# Designing a nanobody against a bacterial DUF2442 domain-containing protein

The target, a bacterial DUF2442 domain-containing protein, has this sequence: MIEIISAKQISEYKIEIIFNDKTKGIVDLKNTIFTDSRNIFKELKDPNKFKKFKIEFDTLSWENGLDLAPEFLYDLLVNSDKSIKIK

The starting nanobody, our binder, has this one: QVQLQESGGGLVQAGGSLRLSCAASGSTSSIRYMGWYRQAPGKEREFVAGISSSGRLNYADSVKGRFTISRDNDTVYLQMNSLKPEDTAVYYCAARVNRPPLDPLSKRYWGQGTQVTVSS

A model of the two together, with the target as the first chain:
């Protein structure tokens, strides 16, 4: 079961994530936010709203009610081939 | 769809105990996280306790040592001991559910709430 343990904003739409299996990497969410037509994603095009994320329910959550699926974030990171395992 | 039904709320004197239950029904195989929130009159809803699919527990600082969350399949329990008047609130069960694997959007479901009233 994939869960997010920690998240730290690195740049405007990039978040460094550590998962419960010790996978670590930077997920770039610009494409995710800017290409989804649902209003809940469009609201996060504002960088001041995007930066107000937190970890809730073991995932990334925003004040407007957006919860990203940890499995989606994990898949996005692994397919970018930029993840590492930490100890 | 997921439905959440809370039970176990009521009136209790300070120092007493209550046990809340939350039964999930419907498409429950996609539930990844369950927990409890509460909302007192005139306040925002706040996190109380949560349990992940892997069994990891989280508690708000205000309830640590007094409240215990546990899970048995699709039912989540909140054992509340040493209750204080400031614990008075409507307690809501919540669940986070995955959508199909490639959908970035996850979904939360909420119960209708159960009232807990702690008298001094």
């Amino acid at each position: 079961m994939i869960e997010i343990i920690s998240a730290k904003q690195i740049s405007e739409y990039k978040i460094e994530i550590i998962f419960n299996d010790k996978t670590k990497g930077i997920v770039d969410l610009k494409n995710t936010i800017f290409t989804d037509s649902r209003n809940i994603f469009k609201e996060l095009k504002d960088p001041n709203k995007f930066k107000k994320f937190k970890i809730e329910f073991d995932t990334l959550s925003w004040e407007n009610g957006l919860d990203l699926a940890p499995e989606f974030l994990y898949d996005l990171l692994v397919n970018s081939d930029k993840s590492i395992k930490i100890k | 769809q997921v439905q959440l039904q809370e039970s176990g709320g009521g009136l209790v004197q300070a120092g007493g105990s209550l046990r809340l239950s939350c039964a999930a029904s419907g498409s429950t195989s996609s539930i990844r996280y369950m927990g409890w929130y509460r909302q007192a009159p005139g306040k925002e809803r706040e996190f109380v306790a949560g349990i992940s699919s892997s069994g990891r527990l989280n508690y708000a600082d205000s309830v640590k040592g007094r409240f215990t969350i546990s899970r048995d399949n699709d039912t989540v329990y909140l054992q509340m001991n040493s209750l204080k008047p400031e614990d008075t609130a409507v307690y809501y069960c919540a669940a986070r559910v995955n959508r199909p694997p490639l959908d970035p959007l996850s979904k939360r479901y909420w119960g209708q709430g159960t009232q807990v009233t702690v008298s001094s």

Numbering runs sequentially along each chain, without an antibody scheme. Every structure here comes from a model, and every effect on binding is predicted from those structures rather than measured.

The target's site includes an acidic stretch with E3, E56, D58 and D67 around the exposed ring of F57. Another part offers I40, F41, L66 and F72, with the positive R38 nearby. Each variant is compared with the parent sequence, the best design up to that point.

## Y to I at position 33, P to A at position 104

The binder's Y33, in CDR1, rests against target F57 and D58. Its P104, in CDR3, touches target T32, F41 and F72 and shares a backbone hydrogen bond with A69. Would this variant be a stronger or a weaker candidate for binding?

Neither; it is predicted to be equivalent, so the parent sequence stays. I33 keeps target F57 but loses D58, while A104 loses T32 and keeps the backbone bond. Perhaps the surviving contacts are the ones that matter.

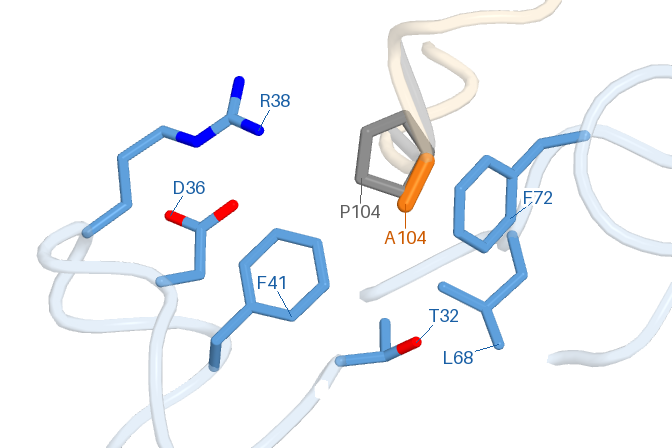
P to A at position 104 near target T32, F41 and F72; in the close-ups, old side chains are gray, new ones orange and target residues blue. In every panel, a dashed line is a polar contact in that particular model; the description keeps to bonds found in a majority of the models.

## R to L at position 32, S to H at position 53

The binder's R32 touches target M1 and forms a salt bridge with E71, while S53 in CDR2 grazes M1 and E3. With leucine and histidine there, is binding tightened or loosened?

Loosened, by the look of the prediction, which finds no reliable placement. Leucine cannot form the salt bridge and histidine may crowd the target, but either could be responsible.

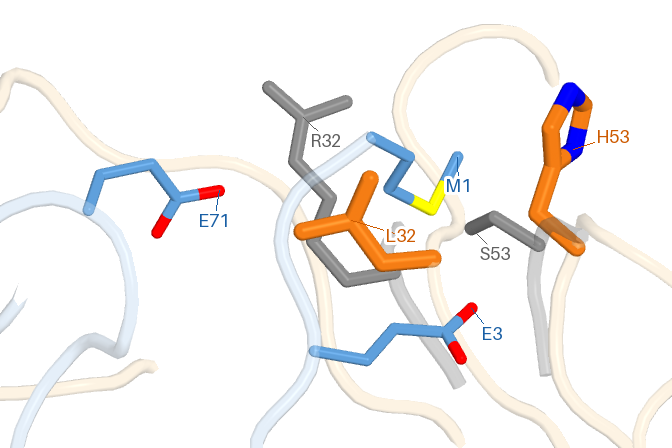
R to L at position 32 and S to H at position 53, with target M1, E3 and E71.

## R to Y at position 56

The binder's R56, in CDR2, forms salt bridges with target E3 and D58. In which direction does tyrosine shift affinity?

Downward; predicted affinity drops, and the docking becomes uncertain. This lone replacement shows that R56 matters, probably because a neutral ring cannot balance neighboring carboxylates as arginine does.

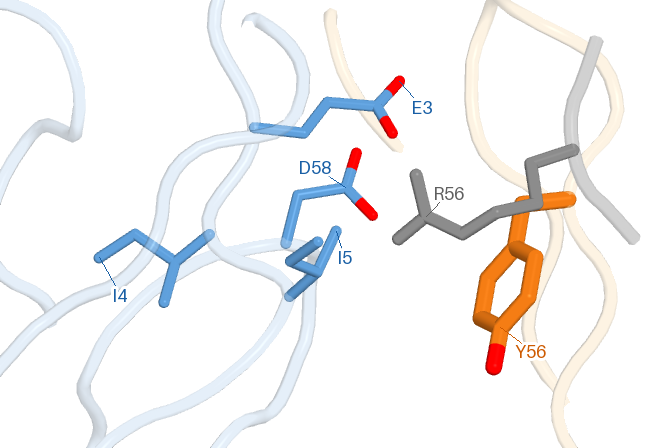
R to Y at position 56, with target E3, I5 and D58.

## S to P at position 53, R to S at position 108

The binder's S53 only brushes target M1 and E3. Its R108, in CDR3, pairs with target E56 and D67, hydrogen-bonds to S61 and lies against F57. Is binding gained or reduced?

Reduced, the model predicts, and no dependable pose emerges. Serine lacks the reach and charge of R108, a plausible cause, though proline could also distort CDR2.

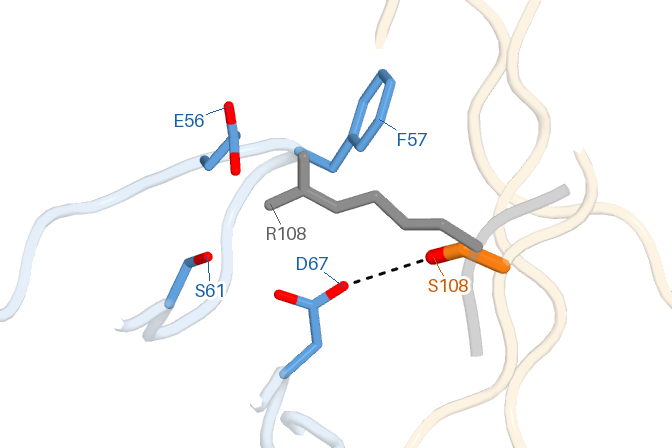
R to S at position 108, with target E56, F57, S61 and D67.

## S to L at position 53, S to Q at position 54

Next to the lightly engaged S53, the binder's S54 hydrogen-bonds to target E3 through both backbone and side chain. True or false: this variant no longer binds as well as the parent sequence?

True; it is expected to bind less well, with its placement unresolved. Both side chains grow, and this turn may need small residues to approach target E3.

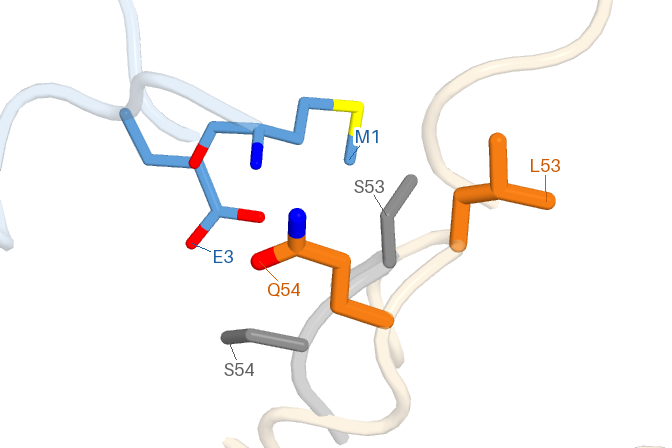
S to L at position 53 and S to Q at position 54, with target M1 and E3.

## Y to L at position 33, S to I at position 53

The binder's Y33 covers target F57 and D58, and S53 sits at the edge of M1 and E3. Do these aliphatic replacements make a stronger or a weaker candidate?

Weaker, the model suggests, without settling on a pose. A variant with isoleucine at 33 held up earlier, so suspicion leans toward bulk at 53, though that is not isolated.

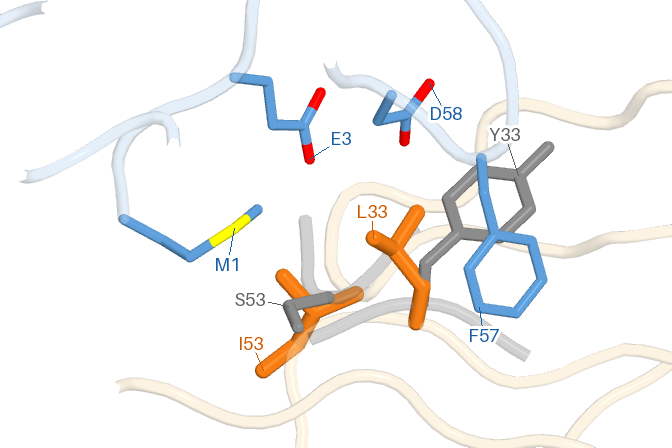
Y to L at position 33 and S to I at position 53, with target M1, E3, F57 and D58.

## L to M at position 105

The binder's L105, in CDR3, leans on target R38 and F41. Does methionine tighten or loosen binding?

It tightens predicted binding, and this variant becomes the parent sequence. M105 keeps those contacts and also touches target L66. Its flexible, unbranched chain may fit this largely hydrophobic patch more comfortably.

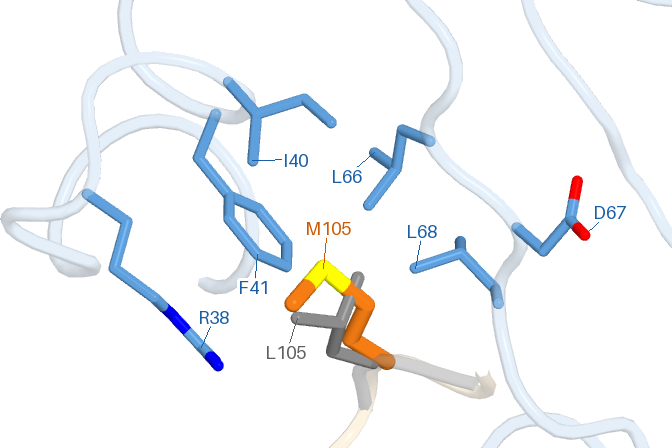
L to M at position 105, with target R38, F41 and L66.

## S to A at position 53, P to T at position 104

The binder's S53 now rests on target M1, while P104 touches T32, F41 and F72 and bonds to the A69 backbone. Which way does affinity move?

Upward; computed affinity rises, and both replacements are carried forward. A53 keeps target M1 and gains a backbone hydrogen bond to E3, as binder S52 loses its own. T104 gives up only target T32, and M105 now reaches I40. The loops may seat better, but the credit cannot be divided.

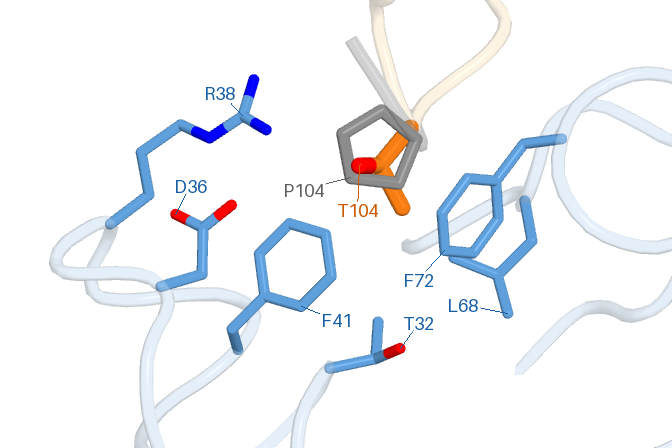
P to T at position 104, with target T32, R38, F41 and F72.

## R to L at position 96, T to N at position 104

The binder's R96, in CDR3, hydrogen-bonds to the backbone of target F57 and lies along F57, T59 and P70. Its T104 contacts target F41, F72 and A69. Is binding gained or reduced?

Sharply reduced in the prediction, with no trustworthy pose. Leucine cannot make arginine's hydrogen bond, and asparagine may suit the aromatic patch poorly; either could contribute.

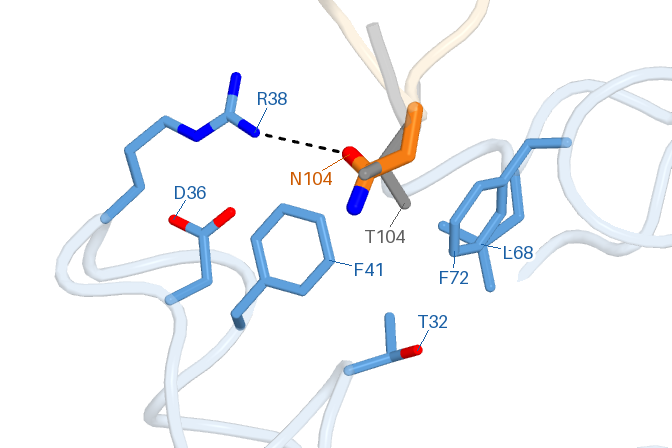
T to N at position 104, with target F41 and F72.

## A to L at position 53, R to Q at position 56

The binder's A53 contacts target M1 and E3, and R56 bridges E3 and D58 while touching I5. True or false: this variant binds less well than the parent sequence?

True, and by a wide predicted margin; the model cannot place it convincingly. Bulk at 53 and lost charge at 56 both echo earlier setbacks.

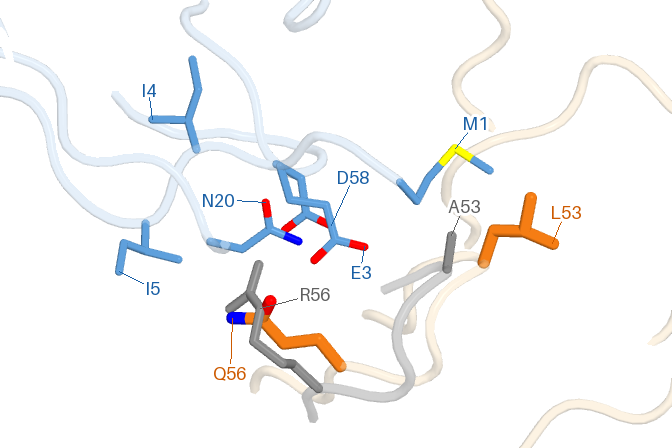
A to L at position 53 and R to Q at position 56, with target M1, E3, I5 and D58.

## L to G at position 102, S to H at position 106

In CDR3, the binder's L102 has no lasting target contact. Its S106 shares a backbone hydrogen bond with target D67 and touches A69. Is this a stronger or a weaker candidate?

Stronger, by prediction, and it becomes the parent sequence. H106 keeps serine's contacts and adds a hydrogen bond to target E71, which binder N98 releases; other hydrogen bonds also shift. Histidine's reach may help, though G102, still making no steady contact, could ease the loop's turn.

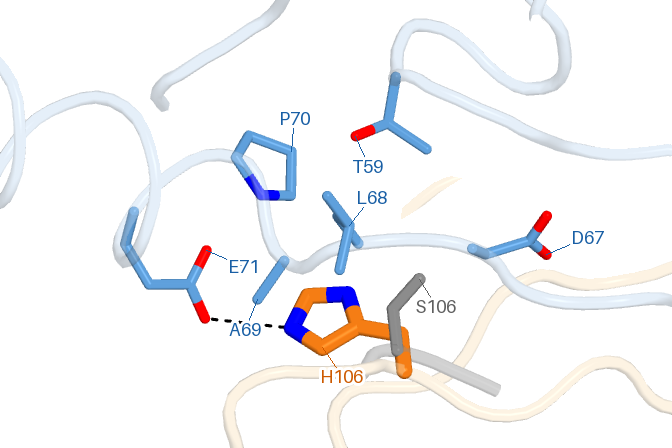
S to H at position 106, with target D67, A69 and E71.

## R to Y at position 56, T to G at position 104

The binder's R56 pairs with target E3 and D58, while T104 sits against F41 and F72. Is binding tightened or loosened?

Greatly loosened, it appears, and the modelled pose is unreliable. Tyrosine at 56 already hurt alone, so we cannot tell what removing the side chain at 104 adds.

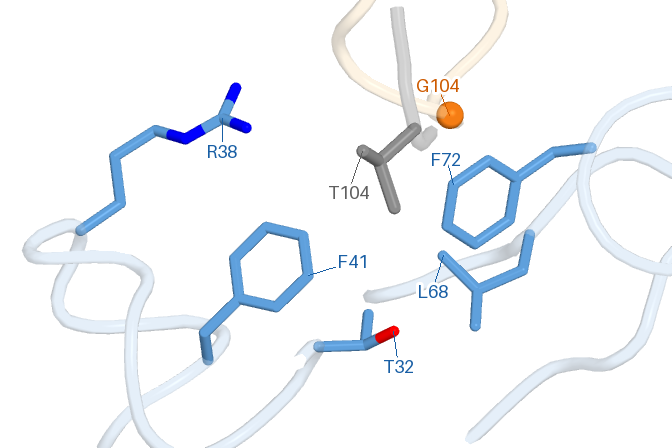
T to G at position 104, with target R38, F41 and F72.

## Y to R at position 33, R to A at position 56

The binder's Y33 lies on target F57 and D58, and R56 pairs with E3 and D58. Where does affinity go when the arginine changes position?

Steeply downward, the model says. R33 does form a salt bridge with target D58, but A56 makes no steady contact and binder S54 loses its bonds to E3. An arginine at 33 apparently cannot replace one that also holds target E3.

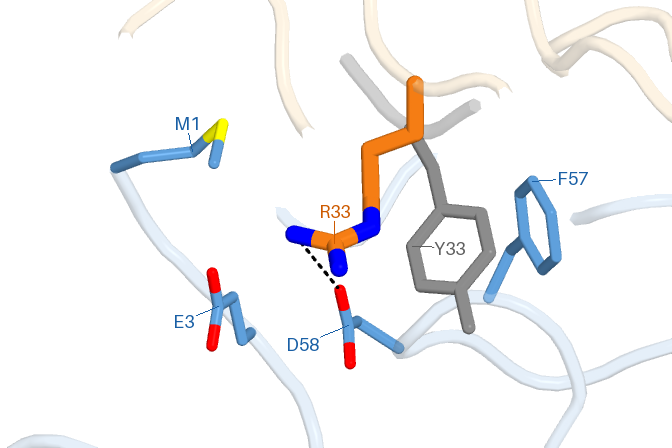
Y to R at position 33, with target E3, F57 and D58.

## S to D at position 52, S to T at position 54

The binder's S52 and S54 both hydrogen-bond to target E3. With aspartate and threonine, is binding gained or reduced?

Much reduced, by prediction, and the docking is left in doubt. Aspartate probably repels target E3, although threonine's extra methyl group may also interfere.

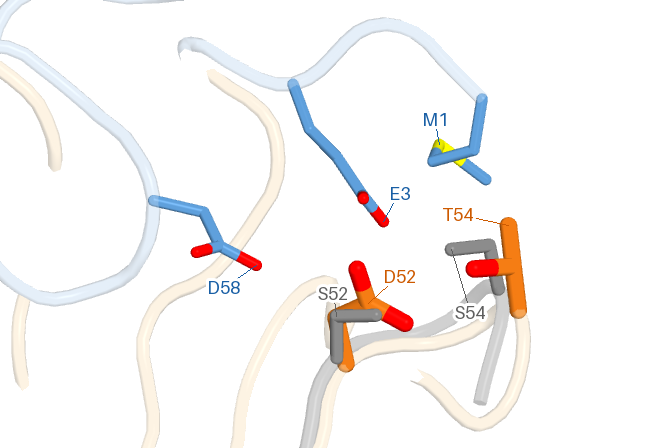
S to D at position 52 and S to T at position 54, laid onto the parent sequence's pose, with target M1, E3 and D58.

## N to S at position 98, K to S at position 107

In CDR3, the binder's N98 now only skims target E71, and K107 makes no steady contact. True or false: with serines here, the binder falls behind the parent sequence?

False; it is predicted to bind better, and both replacements are kept. Neither serine steadily touches the target. Binder T104 trades its contact with target F41 for a hydrogen bond to R38, while binder R99 sits near that same positive residue. These contacts do not clearly explain the gain.

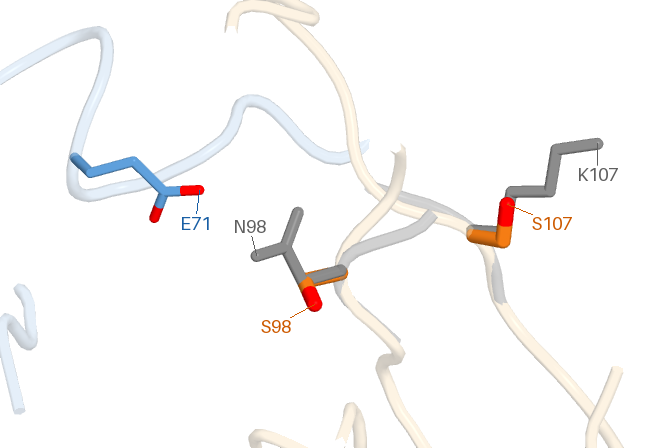
N to S at position 98 and K to S at position 107, with target E71.

## T to P at position 104, M to L at position 105

The binder's T104 bonds to target R38 and A69 and touches F72, while M105 nestles among R38, I40, F41 and L66. Does restoring the starting residues make a stronger or a weaker candidate?

Far weaker, in the model. P104 loses the bond to target R38 but regains F41, and binder R108 loses its salt bridge with E56. L105 touches the same residues as methionine, L66 included, so any advantage of methionine probably lies in finer fit.

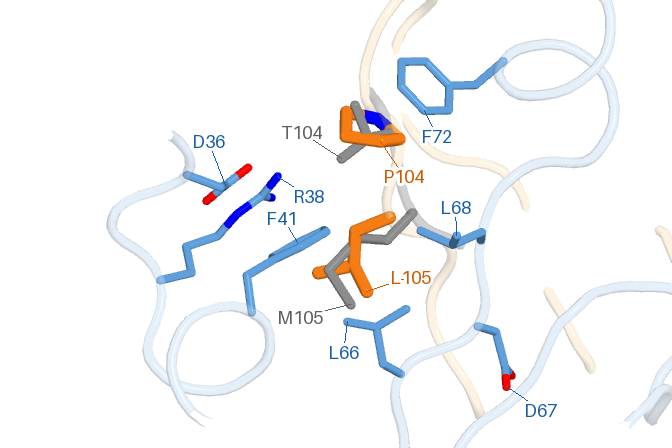
T to P at position 104 and M to L at position 105, with target R38, F41, L66 and F72.

## A to S at position 53, H to P at position 106

The binder's A53 rests on target M1. Its H106 bonds to the backbone of target D67 and to E71, and touches A69. Is binding tightened or loosened?

Loosened considerably, judging by the prediction. The pose shifts, P106 hardly meets target D67, S53 only grazes M1, and binder R56 loses its bridge to D58. Proline is the likelier cause: it has no backbone NH to donate, whereas serine at 53 served in earlier parent sequences.

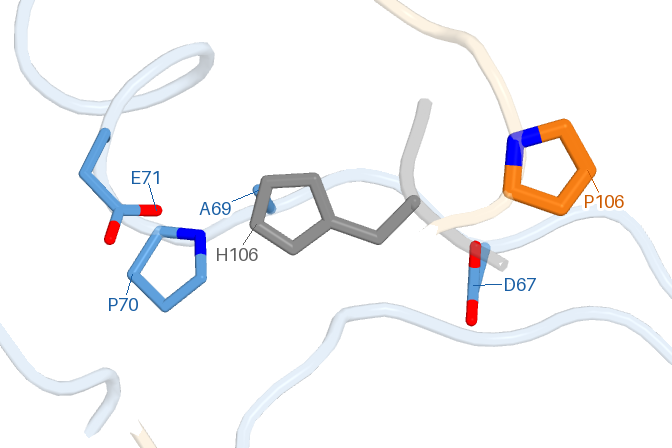
H to P at position 106, with target D67, A69 and E71.

## Y to M at position 33, R to K at position 96

The binder's Y33 touches target F57 and D58, while R96 bonds to the F57 backbone and runs past T59, D67 and P70. Which way does affinity shift?

Far downward, as computed. M33 keeps tyrosine's partners, and K96 finds hydrogen bonds to target E56, T59 and S61 and a salt bridge with D67. Yet it loses P70 and the F57 backbone bond, and binder R108 and W110 leave F57. Arginine's shape may matter beyond its charge, though methionine could share the blame.

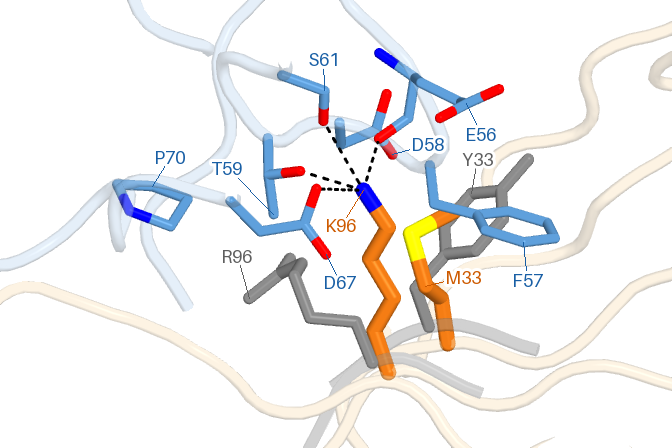
Y to M at position 33 and R to K at position 96, with target E56, F57, T59, D67 and P70.

## T to P at position 104, H to S at position 106

The binder's T104 hydrogen-bonds to target R38 and H106 to E71, and their backbones bond to A69 and D67 respectively. Is binding gained or reduced?

Neither; predicted binding is about the same, and the parent sequence stays. The side-chain bonds vanish while the backbone bonds persist, suggesting that the backbone pairing matters more. It also points toward leucine at 105 in the earlier setback with P104.

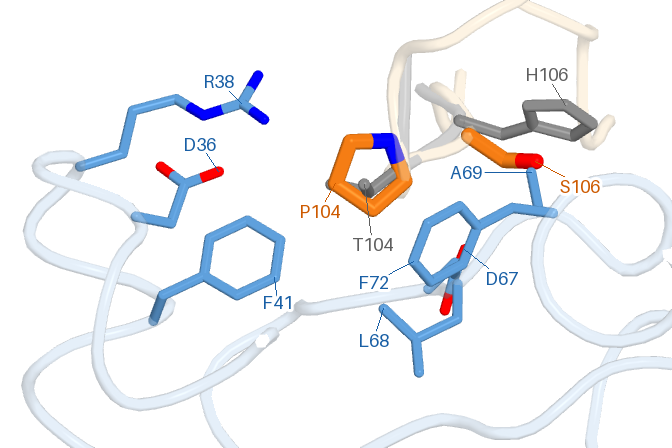
T to P at position 104 and H to S at position 106, with target R38, D67, A69 and F72.

## What the predictions favor

The best design carries A53, S98, G102, T104, M105, H106 and S107. It is predicted to bind far better than the start, with a confidently modelled interface.

Its sequence is: QVQLQESGGGLVQAGGSLRLSCAASGSTSSIRYMGWYRQAPGKEREFVAGISASGRLNYADSVKGRFTISRDNDTVYLQMNSLKPEDTAVYYCAARVSRPPGDTMHSRYWGQGTQVTVSS

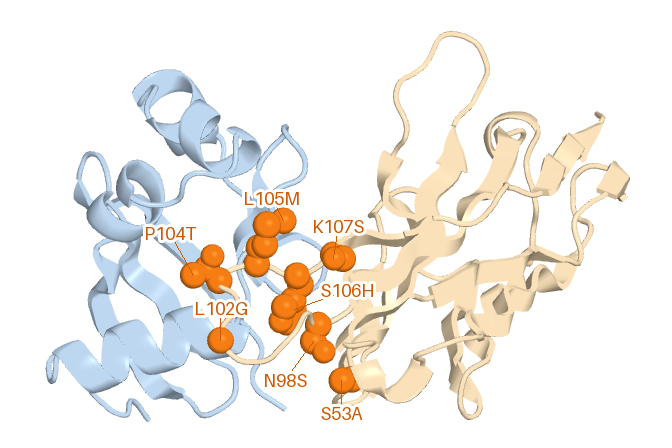
The whole final complex, with the target pale blue, the binder pale orange and side chains that differ from the start as orange spheres.

The predictions favor a binder that meets the target's acidic stretch with arginines: R56 for target E3 and D58, R108 for E56 and D67, and R96 along F57. The evidence is clearest for R56, since the others changed only in pairs. Binder Y33, Y37 and W110 also surround target F57, with some latitude at 33.

Near target M1 and E3, the models prefer small, uncharged residues at binder positions 52 to 54. In CDR3 they favor methionine at 105 against target I40, F41 and L66, flanked by backbone hydrogen bonds from 104 to target A69 and from 106 to D67. Threonine or proline can serve at 104, and histidine or serine at 106.

They argue against removing those arginines, adding bulk at 53, placing an acid beside target E3, or putting proline at 106.